Designing a minibinder against a LysR substrate-binding domain

The target was a LysR substrate-binding domain-containing protein from Pseudonocardia.

Target sequence: MASGELDFGVITTPAHPPGVGLRRVSLVEAPVGICVRDDDPLAGSDGVHWRDIDARPIVTMRSGTVLWELLHRNVAHPDVVVEATAARTVRVMVGQGAGLGIIARLDTTADVTGLVWIPLRDAPPLALCLTERRDSRPSRAALVVRQLIRARADEMVV

Starting binder sequence: MSPVQQVLDAIAFALENGIGPIRVSSDGDTHYLYHIDENGEPRVIIFSEAELDELARIAEERSRR

All structures and binding effects here are computed predictions rather than measurements, and they may be mistaken.

The first design made the binder replacements I19L/G40D/L52R, and predicted binding was unchanged. L19, in a loop, only grazed the target, as I19 had, while D40 formed a salt bridge with target R62. In helix 2, R52 lost leucine's packing against target V144 and put a positive charge beside target R140, whose salt bridge with binder E49 disappeared. Gains and losses may have cancelled. The starting binder remained the baseline.

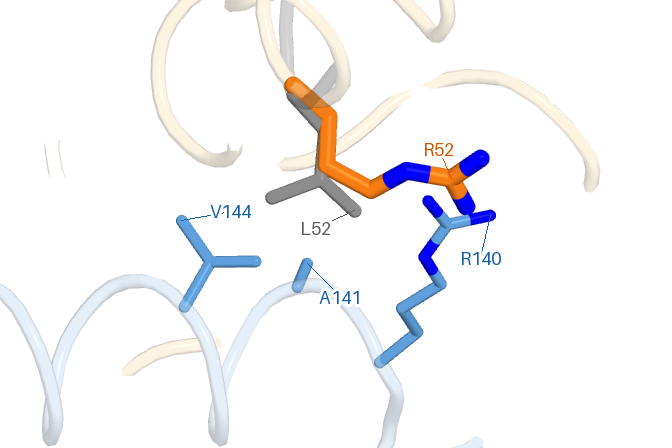
L52R beside target R140, A141 and V144, with the old side chain gray, the new one orange and target residues blue, as in the other close-ups. Dashes in these pictures mark polar contacts in a single prediction; the text goes by what most predictions agree on, which may be fewer bonds.

With G18L/L52G, predicted binding was improved. Binder G18, in the loop after helix 1, had scarcely reached the target, whereas leucine packed against target V10, L106, L126 and L128. G52 gave up most of its predecessor's contact, and binder F47 now rested on target A141. Covering the hydrophobic patch with L18 was the likelier source of the gain, although the replacements came together. This design became the baseline.

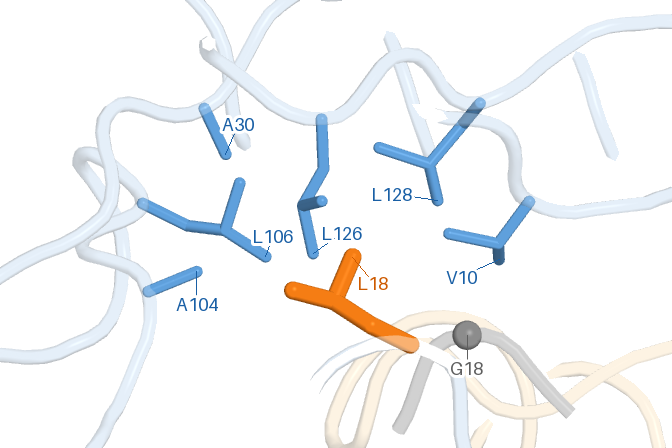
G18L among target V10, A30, A104, L106, L126 and L128.

V24I/S25G/G52Y left predicted binding unchanged. In strand 1, I24 kept the backbone hydrogen bond to target L6 and the packing on A141, A142 and V145, while G25 lost only glancing contacts. Y52 lay against target R140, A141 and V144, but binder F47 and D53 lost their contacts there, so the added bulk may just have traded one interaction for another. The baseline stayed.

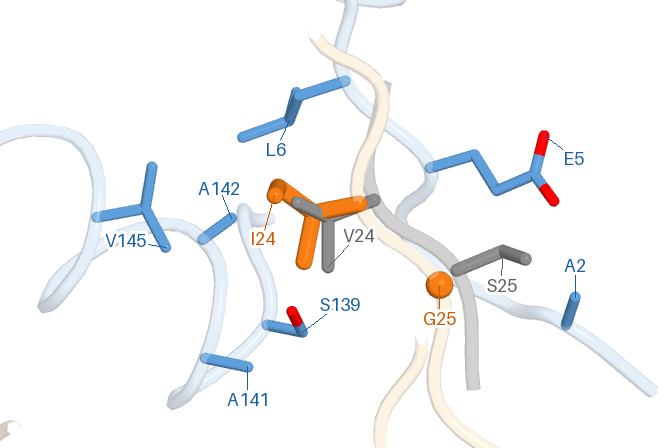
V24I/S25G near target E5, L6, A141, A142 and V145.

Predicted binding was much weaker with I22V/Y32A, and the binder shifted position. I22, in strand 1, had packed on target F8 and hydrogen-bonded to its backbone; valine did neither. Position 32, in strand 2, had no stable target contact either way, so any effect of removing its ring probably acted through the binder's fold. Neither replacement was kept.

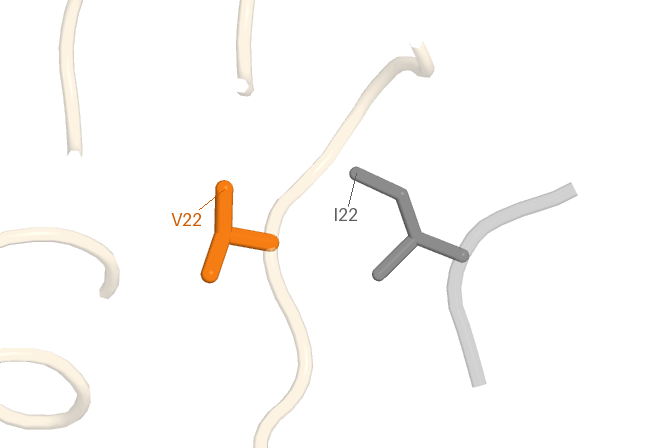
I22V, with the old binder laid onto the new pose and no target residue near enough to draw.

The design N17Y/V24W greatly reduced predicted binding. At the end of helix 1, Y17 exchanged asparagine's hydrogen bond to the target A87 backbone for one to R88. W24 still reached target A141 and V145 but lost the backbone hydrogen bond to L6, and binder E16 lost its salt bridge with target R152. The large rings may have disturbed the fit, and both were dropped.

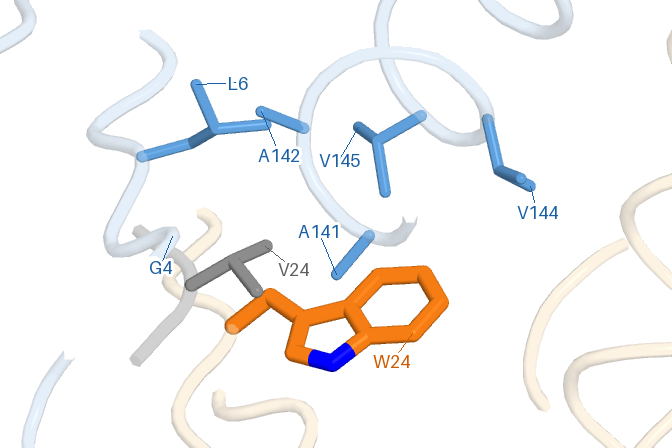
V24W with target G4, L6, A141, A142, V144 and V145.

F13I/I22V/D53E also made predicted binding much weaker, and no reliable bound arrangement emerged. In the baseline, F13 in helix 1 had brushed target T85 and A86, I22 had paired with target F8, and D53 in helix 2 had formed a salt bridge with target R140. I22V had now appeared in two large losses, which made it a suspect without isolating it. The baseline was retained.

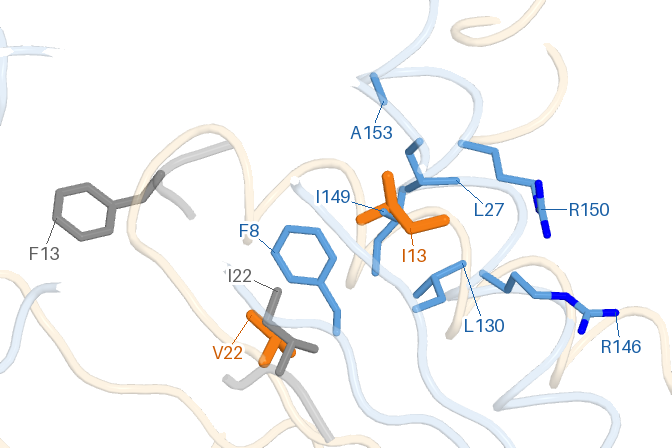
I22V/F13I laid onto the earlier design's pose, with target residues including F8, I149 and A153.

For F13V/S25I/L55F, predicted binding was sharply reduced, again without a trustworthy pose. Binder F13 and S25 had made only marginal contacts, while L55 in helix 2 had packed on target L148. A rigid phenyl ring might have crowded that spot, but no dependable new contacts were available to test the idea. The design was set aside.

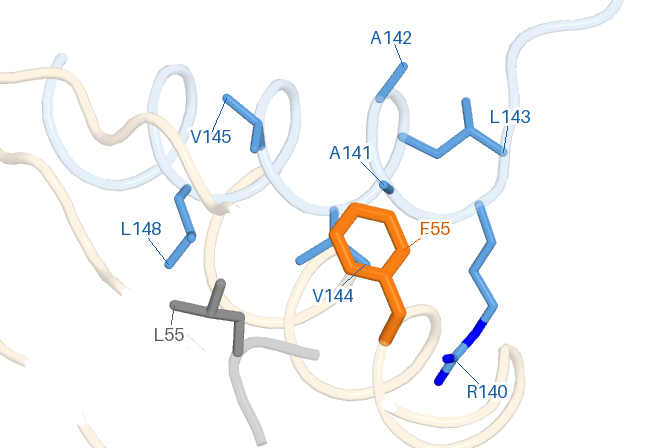
L55F laid onto the earlier design's pose, near target R140 to V145 and L148.

Predicted binding was unchanged by I46E/G52L. Position 46, in strand 3, made no lasting target contact with either side chain. The restored L52 packed on target R140, A141 and V144, while binder F47 lost A141. The baseline stayed, but the comparison was informative: glycine, tyrosine and leucine at 52 had all fared alike, pointing to L18 as the source of the earlier gain.

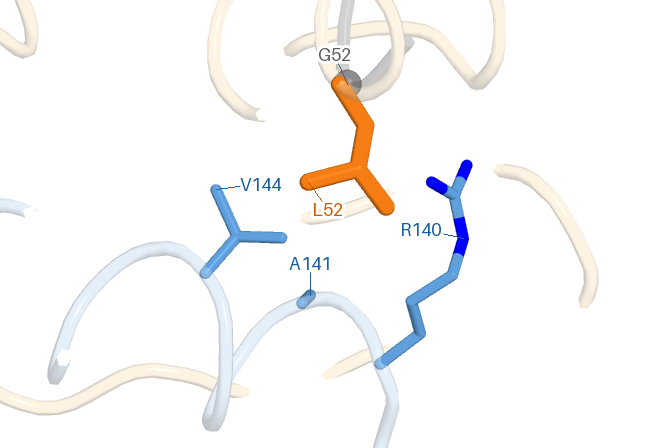
G52L against target R140, A141 and V144.

A12D/I19V/E51D gave stronger predicted binding. In helix 1, A12 had only skimmed target R152, whereas aspartate formed a salt bridge with it, joining binder E16. V19 touched target M61 and T65 more lightly than isoleucine had, and position 51 in helix 2 stayed out of contact. The new charge pair was the most plausible explanation, though it was not tested alone. All three replacements entered the baseline.

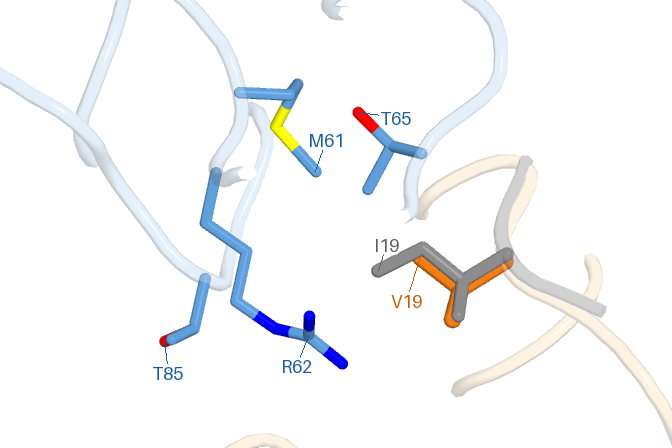
I19V near target M61, R62, T65 and T85.

With E16Q/L18Q/R23N, predicted binding was greatly reduced. Neutral Q16 lost the salt bridge to target R152 and lay on M156 instead. Q18 touched target L126 in place of L106 and L128, bringing a polar amide to a hydrophobic surface. In strand 1, N23 gained a hydrogen bond to target D7, which apparently could not compensate. None was carried forward.

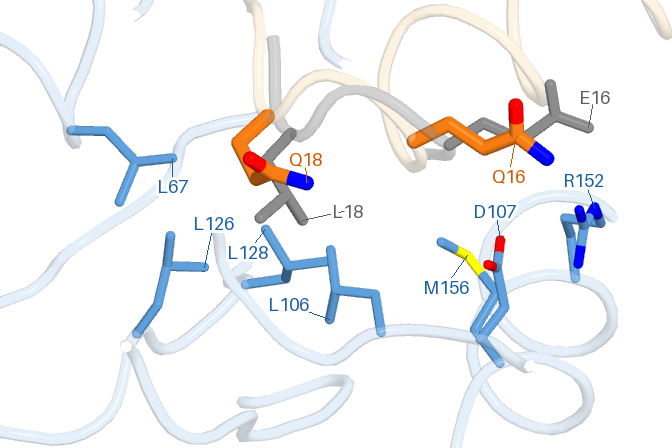
L18Q/E16Q with target residues including L106, L126, L128, R152 and M156.

The replacements L8Y/D12P/A59V led to much weaker predicted binding, with no credible placement on the target. Binder L8 and A59, on separate helices, had both packed on target L148, so larger side chains may have lacked room. Proline removed the charge that had paired with target R152 and could also have distorted helix 1. The baseline stood.

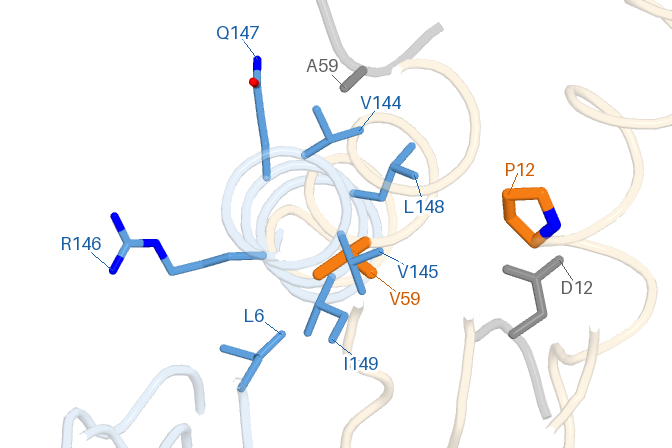
A59V/D12P laid onto the earlier design's pose, near target L6 and V144 to I149.

F47A/E49K/D53G reduced predicted binding by a large margin. F47, in strand 3, had packed on target A141, and E49 and D53, in helix 2, had each formed a salt bridge with target R140. None of the new residues held a contact. Stripping this site of both packing and complementary charge probably outweighed the contacts gained elsewhere, such as binder I58 on target L148. These replacements were discarded.

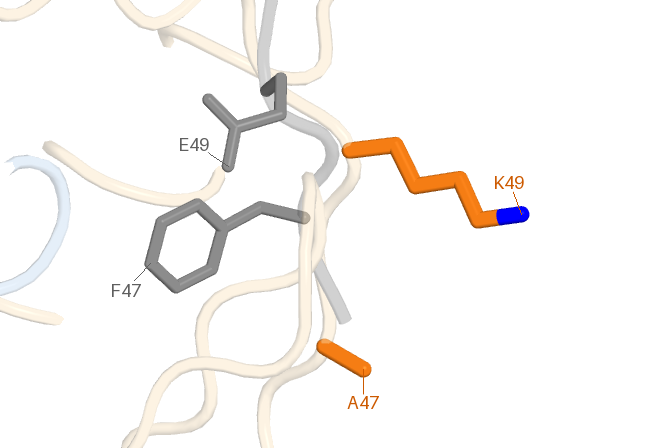
F47A/E49K, with the old binder laid onto the new pose and no target residue close enough to show.

Predicted binding was far weaker for I11Y/L18S/P21Y. Y11, in helix 1, kept the packing on target L148 and I149 and added R152, while loop position 21 remained out of contact. Small, polar S18 only skirted the patch around target L106 and L128. That loss fitted a preference for leucine, although either tyrosine could also have strained the binder. The baseline was kept.

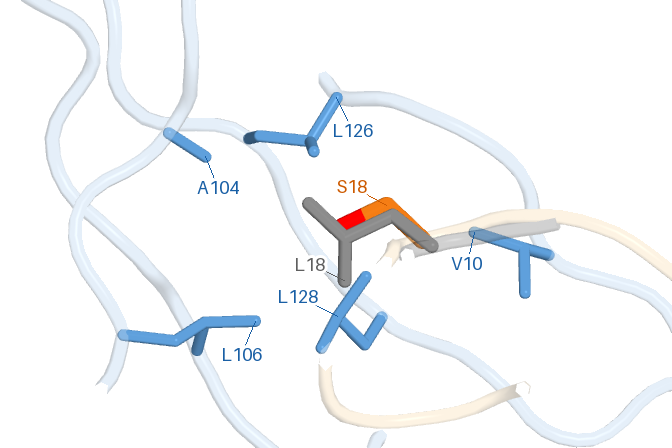
L18S beside target V10, A104, L106, L126 and L128.

E16I/E49K resulted in weaker predicted binding. Binder I16 could not form the salt bridge with target R152 and made only faint contacts, while K49 lost the bridge to target R140. A new one between binder R23 and target E5 did not make up the difference. The result again suggested that these target arginines favored acidic partners, and the design was not adopted.

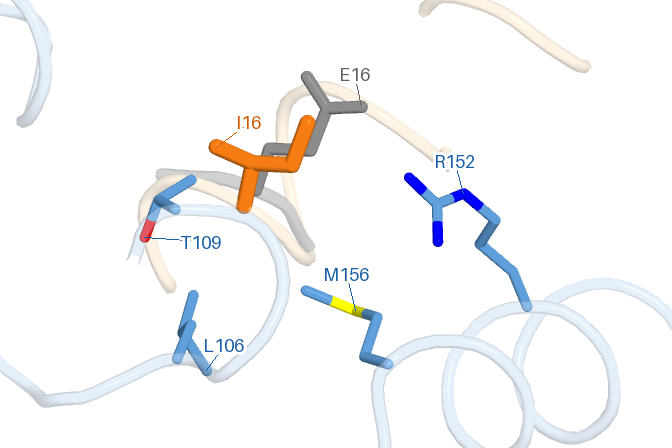
E16I near target L106, T109, R152 and M156.

With I11V/F13N, predicted binding was reduced. Binder V11 still packed on target L148 and I149, N13 lost only a slight touch on target T85, and binder S26 lost a hydrogen bond to target S139. The contacts did not clearly explain the drop, though both new residues favor helices less than those they replaced. The baseline did not change.

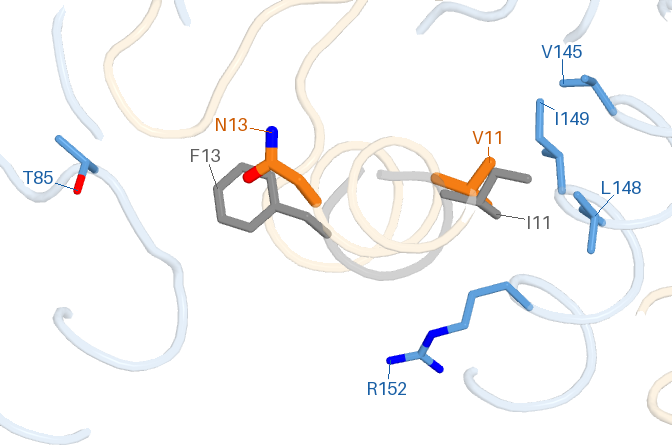
I11V/F13N with target T85, V145, L148, I149 and R152.

For L18Y/V19G, predicted binding was weaker. Y18 spread across target L67, A87, A104, L106 and L126 and hydrogen-bonded to the A104 backbone, but left L128. G19 drifted from target M61 and T65, and binder S26 and E38 lost hydrogen bonds to target S139 and T85. A bulky ring beside a flexible glycine may have reshaped the loop unfavorably. Neither was kept.

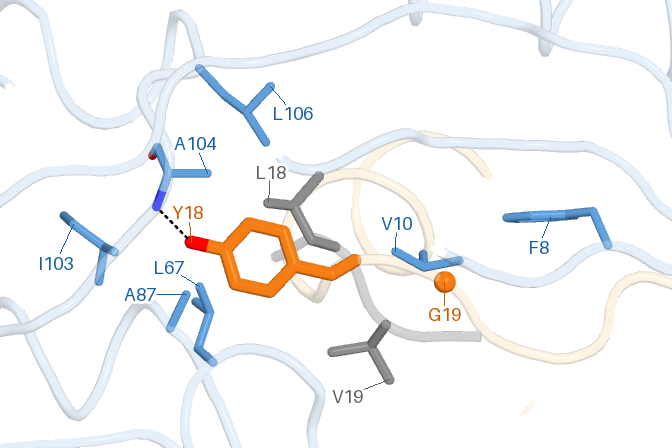
L18Y/V19G among target residues including F8, V10, L67, A87, A104 and L106.

The best design overall therefore carried A12D/G18L/I19V/E51D/L52G. Its predicted binding was much stronger than that of the starting binder, and its interface was modelled with confidence.

Final binder sequence: MSPVQQVLDAIDFALENLVGPIRVSSDGDTHYLYHIDENGEPRVIIFSEADGDELARIAEERSRR

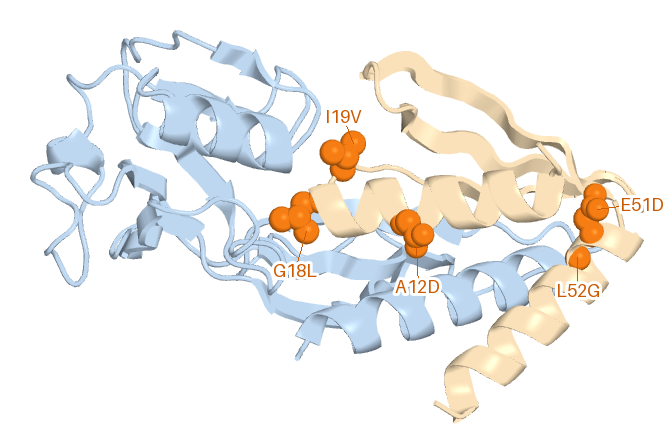
The final complex, with the target pale blue, the binder pale orange and side chains that differ from the start as orange spheres.

The predictions favored a binder that covered the target helix from R140 to M156 with hydrophobic side chains and met its arginines with acids. Binder L8, I11, L15, L55 and A59 packed along the stretch around target L148 and I149, while V24, L33, F47 and A56 covered A141 to V145. Binder D12 and E16 paired with target R152, and E49 and D53 with target R140. At position 18, facing target L106 and L128, designs with leucine fared better than those with glycine, glutamine, serine or tyrosine. Position 52 was tolerant.

Because the replacements came in groups, the cautions are inferences. The predictions favored keeping I22 and F13, preserving those acidic side chains, avoiding proline within helix 1, and avoiding aromatic rings at the packed positions 8, 11, 24 and 55.